Interviewer: The site has an arginine on one of its helices, facing a cluster of acidic binder residues. What protein is this?

Designer: Mitochondrial oligoribonuclease from Ecdysozoa, paired with an 81-residue minibinder. All structures and changes in binding here come from a computational model judging predicted interfaces, with nothing measured.

Interviewer: Here is the target: MSQMVGKMGRLVWIDCEMTGLDHEKQTLVEIAVILTDKDLNILDFLANETVKQACPLAGNSVHLDRRFIAKYMPRLDKHLHYRIVDVSTIKELAARWYPKEFKKAPLKRQTHRALDDIRESIEELRYYRSSIFHQ

And the starting binder: MSEPNRLIRIPVVDYSAVSSSGPATYEVVLDREVMVIRNLDDPDQSLTGPTDDVDREDLEQFFRDELYDLLIEDAKELARR

Predicted complex (target, then binder):
């Protein structure tokens, strides 16, 4: 139980590279995973085990990734909480309600590598936390 | 008609690595026949073997997190489809 309290608010960040968007016809070719705490600090997996079904899946447009993970990575899928933290949702709201802050968001390099994309998603959420959420 | 041989890439970052240069990055690349594990920061640390023969004891030479065990087992099954 004490380990459970120290692990609250953790997120499992995933980015998949797929052959296309249709999980019925397409396949997964790259997958990267990073763990963060509630303050978006990257955590060492080796020192901290994730609690089954405690960590939401995080990323950009990550509902699309979830479809592929559910189909092709069922052990991983069952380990994650059913909820998601989708930075693209925050981005869409920022574009509508905070257009000045939205226009200042960090530019993405678009390298199309899963690990780089995760790091950029974490930085994007850190940006919105500091710019449009109350501290 | 057989399914195409799927090449799956899994980059892994080990933030627990004891190094003055920062965390170590590994890459697991597999298809239904062969798995390759490389430390991208130390090319002498690598393993190549038949995909179905690489097990947890082999993986522990590189990383130990149970989440990656789940991911790699899922990737092996995907590669066989």

How do they meet?

Designer: The binder's first strand pairs with the target strand at V29 and I31. Its second helix lies against target M73, R75, L76 and H79, with R75 the arginine you noticed.

Interviewer: The first variant changes binder R to G at position 64 and D to F at position 69. What happens?

Designer: It is a better predicted binder and becomes the best design so far. Binder R64, in a loop, packed against target L46, whereas glycine only grazes F45, L46 and N48. Position 69, on the second helix, has no consistent contact either way. These contacts don't explain the gain, and neither change can be credited alone. Both carry forward.

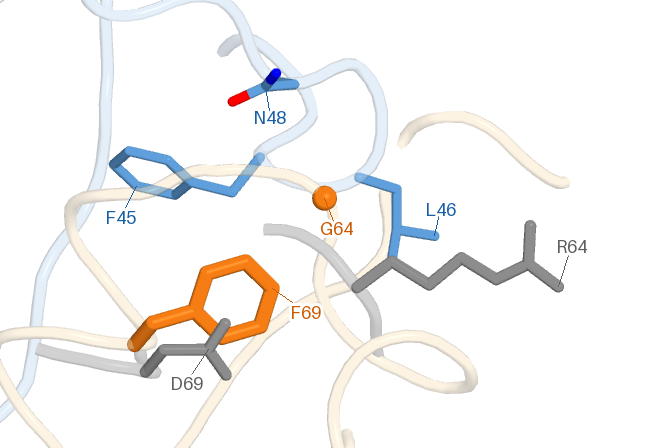
R to G at position 64 and D to F at position 69, with target F45, L46 and N48; old side chains are gray, new ones orange and target residues blue. These views use one predicted model apiece and draw its polar contacts as dashes; the discussion ignores those that don't recur across predictions.

Interviewer: What about E to K at position 73?

Designer: That is predicted to be deleterious. Both side chains rest against target R75, but lysine puts a positive charge beside another. Repulsion is a plausible cost, as is losing the glutamate's negative charge.

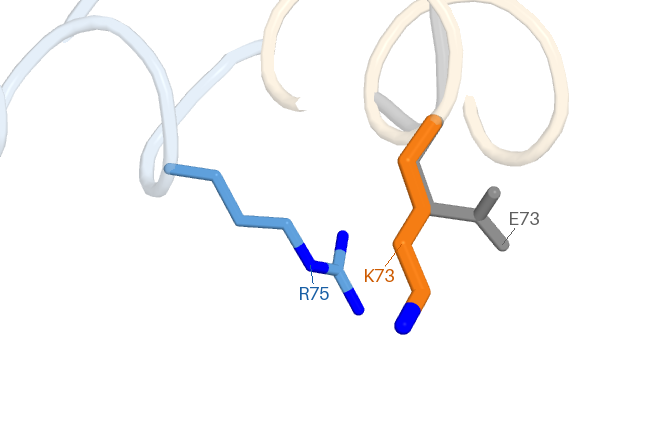
E to K at position 73, with target R75.

Interviewer: And G to H at position 64 with L to T at position 67?

Designer: This variant is less likely to bind, by the model. Histidine restores packing on target L46. Binder L67 sat against target V12, L76 and H79, while threonine instead hydrogen-bonds to T50 and H79. Polar bonds may be poor compensation for that hydrophobic packing, though the histidine could also be responsible.

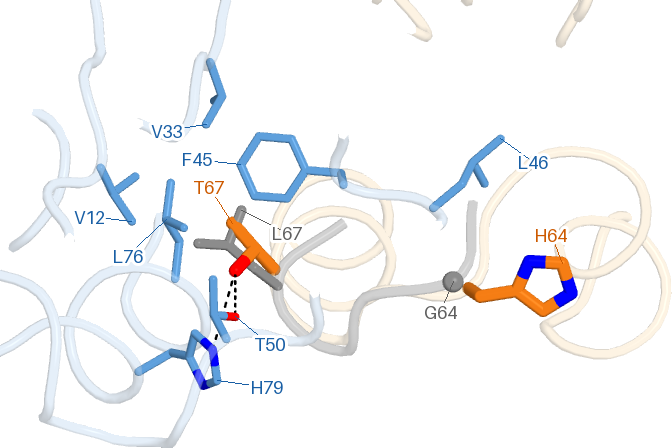
L to T at position 67 and G to H at position 64, with target residues including V12, L46, T50, L76 and H79.

Interviewer: How about E to K at position 66 with A to R at position 75?

Designer: The pair is predicted to be severely damaging. Binder E66 only brushed target H79, and binder A75 only brushed M73, yet the model can no longer place the binder reliably. Added positive charge or crowding might be the cause; such faint contacts don't settle it.

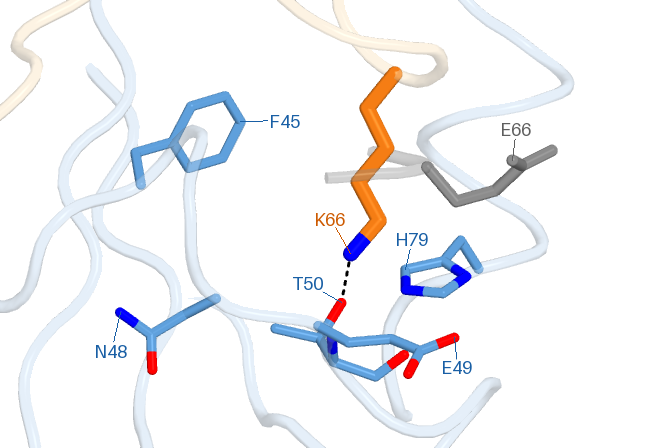
E to K at position 66, with target F45, N48, E49, T50 and H79.

Interviewer: What does L to R at position 71 do?

Designer: It makes a far poorer predicted binder, with no dependable binding pose. Binder L71 packs against target I31 and M73, bridging the strand and the neighbouring loop. Arginine would push a charge into that greasy patch, probably with nothing to offset the cost of shedding water.

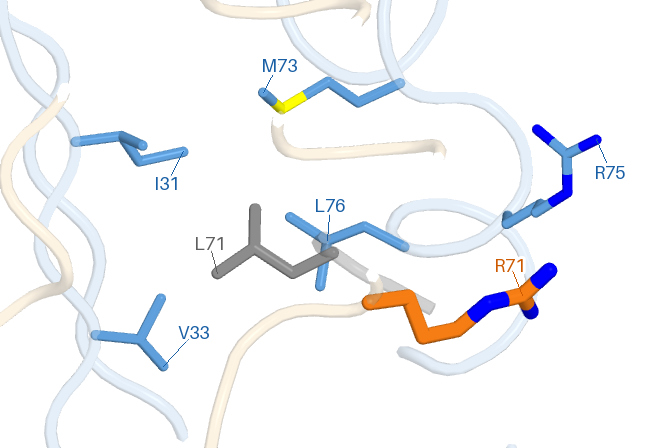
L to R at position 71, laid onto the earlier design's pose, with target I31, V33, M73, R75 and L76.

Interviewer: Take L to V at position 67 and Y to F at position 68.

Designer: Together they are predicted to be neutral, so neither is kept. Valine leaves target V12, L76 and H79 to pack on F45 and T50. Binder Y68 touched target V33 and F45 and hydrogen-bonded to the V33 backbone; phenylalanine, lacking the hydroxyl, holds no lasting contact. That bond seems dispensable here, perhaps because valine's new packing compensates.

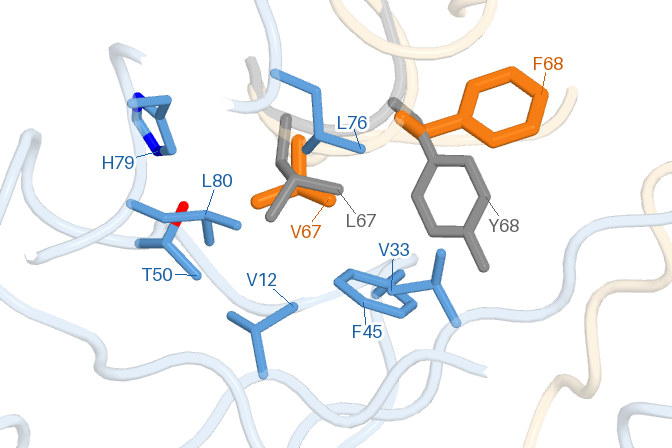
L to V at position 67 and Y to F at position 68, with target residues including V12, V33, F45, T50 and L76.

Interviewer: And E to D at position 66 with A to E at position 75?

Designer: By the model, this variant is much less likely to bind. The light touches on target H79 and M73 give way to an uncertain pose. Since both acidic and basic pairs do this, positive charge alone can't explain it. Both enlarge binder A75, suggesting limited room there, but neither isolates that change.

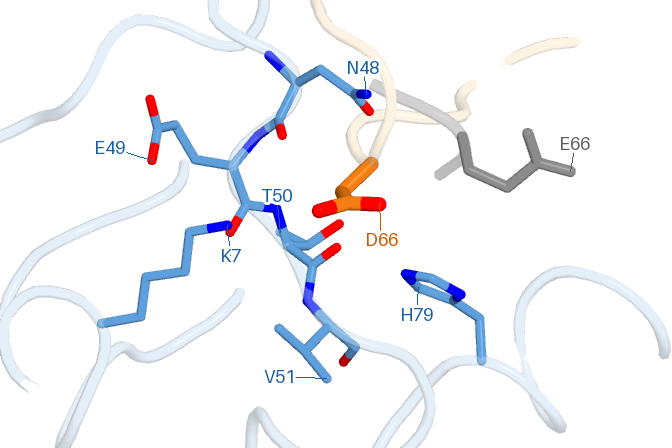
E to D at position 66, laid onto the earlier design's pose, with target residues including N48, E49, T50 and H79.

Interviewer: What follows from D to W at position 74 and E to S at position 77?

Designer: They are predicted to be strongly deleterious, and no convincing pose remains. Binder D74 packs on target M73, P74 and R75, hydrogen-bonds to the backbone of R75 and L76, and forms a salt bridge with R75. Binder E77 adds another bridge to that arginine. Tryptophan and serine can supply neither bridge, though each one's share of the loss is unclear.

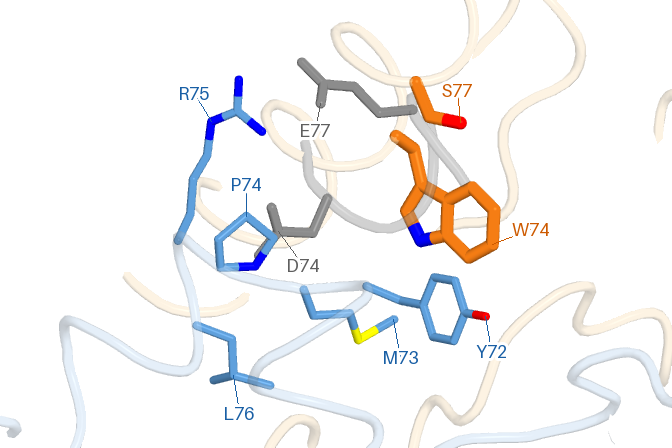
D to W at position 74 and E to S at position 77, laid onto the earlier design's pose, with target Y72 through L76.

Interviewer: And D to F at position 74 on its own?

Designer: The result is a much poorer predicted binder. Even with binder E77 present, the model finds no trustworthy placement. Aspartate appears to cap the start of the target helix, accepting hydrogen bonds from exposed backbone NH groups while pairing with R75. A phenyl ring can do neither job.

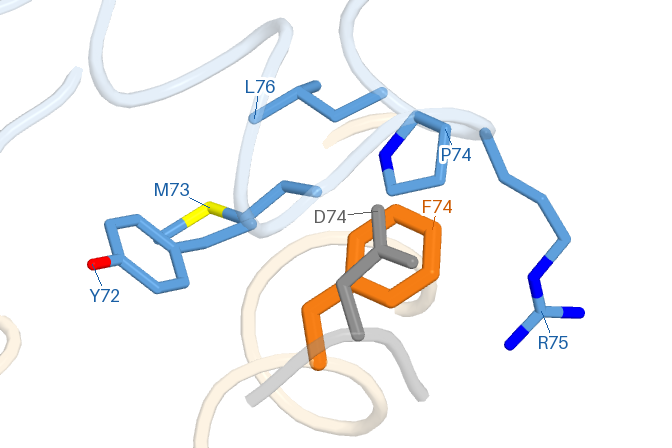
D to F at position 74, with target Y72 through L76.

Interviewer: How does Y to T at position 68 fare with R to L at position 81?

Designer: The combination is predicted to be damaging. Terminal leucine packs on target Y72, which the arginine hardly reached. Threonine, however, loses the tyrosine's contacts with target V33 and F45, and binder D65 loses its hold on target T50. Since phenylalanine was tolerated in another pairing, ring bulk may matter more than the hydroxyl, though position 81 could contribute.

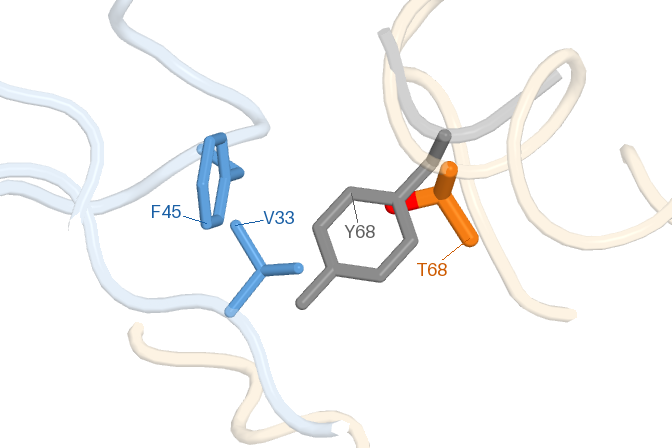
Y to T at position 68, with target V33 and F45.

Interviewer: What about F to I at position 62?

Designer: Binding is less likely, by the model. Both residues, on the binder's first helix, merely skim target L46, so the contacts offer no explanation. The ring might support the binder's own fold.

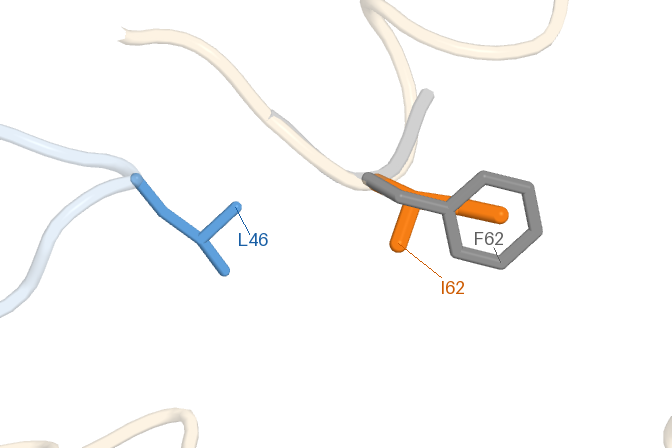
F to I at position 62, with target L46.

Interviewer: And L to W at position 67 with D to V at position 74?

Designer: That is predicted to be highly damaging, leaving the pose undetermined. Tryptophan may be too big for leucine's place against target V12, L76 and H79. But valine removes the aspartate's bonds to R75 and L76, which could suffice, so this says little about tryptophan.

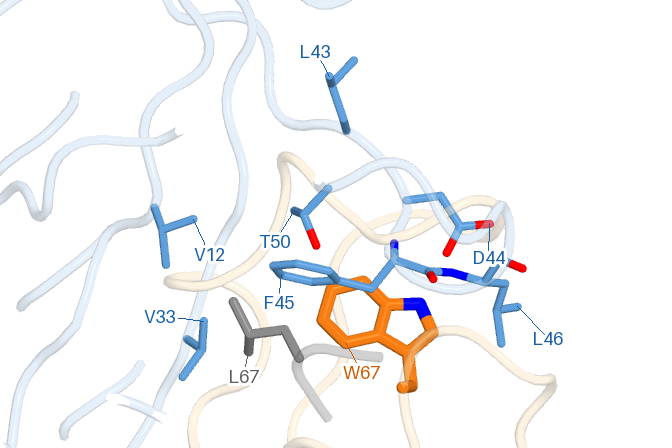
L to W at position 67, laid onto the earlier design's pose, with target residues including V12, V33, F45 and T50.

Interviewer: Consider Y to N at position 15 and D to E at position 65.

Designer: This is a far poorer predicted binder. Both changes lie in loops. Asparagine trades tyrosine's packing on target I42 for a hydrogen bond to its backbone. Binder D65 bonded to the side chain and backbone of target T50; the longer glutamate instead bonds to the N48 backbone and touches F45, L46, N48 and E49. The new contacts apparently don't replace the old, though either change could dominate.

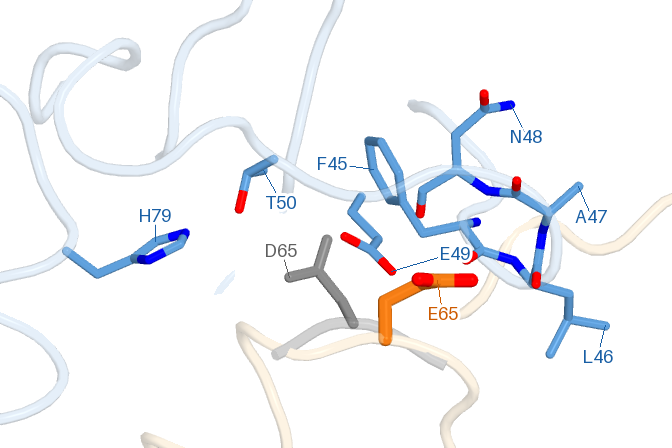
D to E at position 65, with target F45 through T50 and H79.

Interviewer: What of R to F at position 9 with D to V at position 74?

Designer: The model makes this one far less likely to bind, and cannot settle on a pose. Binder R9 packs on target E30, lies near the like-charged R113, and pairs through its backbone with V29 and I31. Phenylalanine could in principle keep that pairing, but losing D74's bonds to target R75 and L76 probably masks its effect.

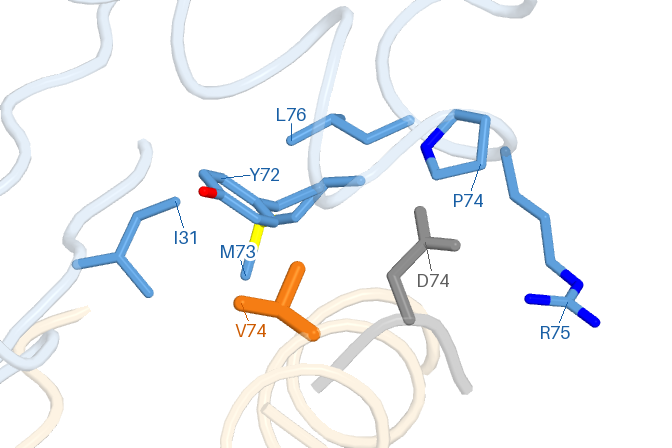
D to V at position 74, laid onto the earlier design's pose, with target I31 and Y72 through L76.

Interviewer: And P to L at position 11?

Designer: It is predicted to be beneficial, and this variant becomes the best design so far. Leucine keeps proline's packing on target E30, A32 and L115 and adds backbone hydrogen bonds with I31 and V33. Proline lacks a backbone NH, so replacing it probably lets the strands zip together further. Binder N5 and L7 also pair with target K25 and T27, and binder Y15 gains packing on L43, although binder E27 loses its salt bridge to target R113.

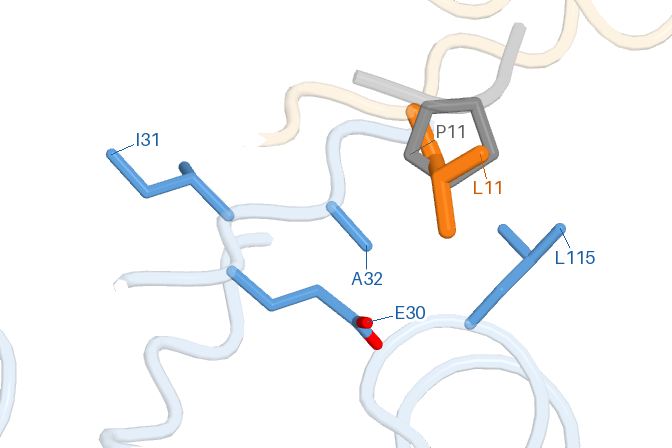
P to L at position 11, with target E30, I31, A32 and L115.

Interviewer: What about E to N at position 73?

Designer: The prediction is a poorer binder. Asparagine still leans on target R75, but the distant pairing of binder N5 and L7 with target K25 and T27 disappears, for no evident local reason. Lysine and asparagine both remove a negative charge, suggesting that glutamate helps near R75 even without a salt bridge.

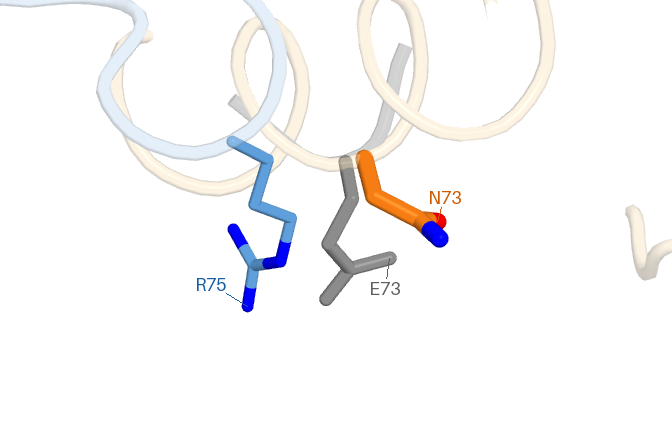
E to N at position 73, with target R75.

Interviewer: Which design comes out best overall?

Designer: The one carrying G64, F69 and L11. It is a far better predicted binder than the start, with a confidently modelled interface.

Its sequence is: MSEPNRLIRILVVDYSAVSSSGPATYEVVLDREVMVIRNLDDPDQSLTGPTDDVDREDLEQFFGDELYFLLIEDAKELARR

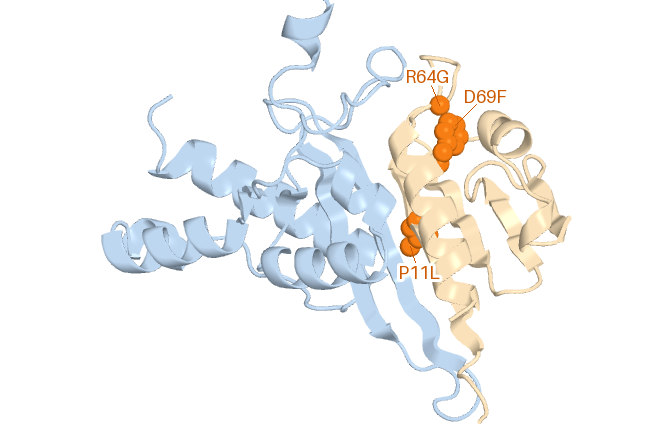
The whole final complex, target pale blue and binder pale orange, with side chains that differ from the start as orange spheres.

Interviewer: So what does this target want from a binder?

Designer: The predictions favor an unbroken strand, through binder positions 5 to 13, paired with target K25 to V33, with leucine rather than proline at 11. On the second helix, they favor aspartate at 74 to cap the target helix and pair with R75, flanked by acidic 73 and 77. They also favor leucine at 71 against target I31 and M73.

More tentatively, because the changes came in pairs, they favor a modest hydrophobic residue at 67, an aromatic at 68, a small residue at 75, tyrosine at 15, and aspartate at 65 facing target T50. They disfavor charge at 71, lysine beside target R75, trading away F62 for isoleucine, and hydrophobic replacements for D74.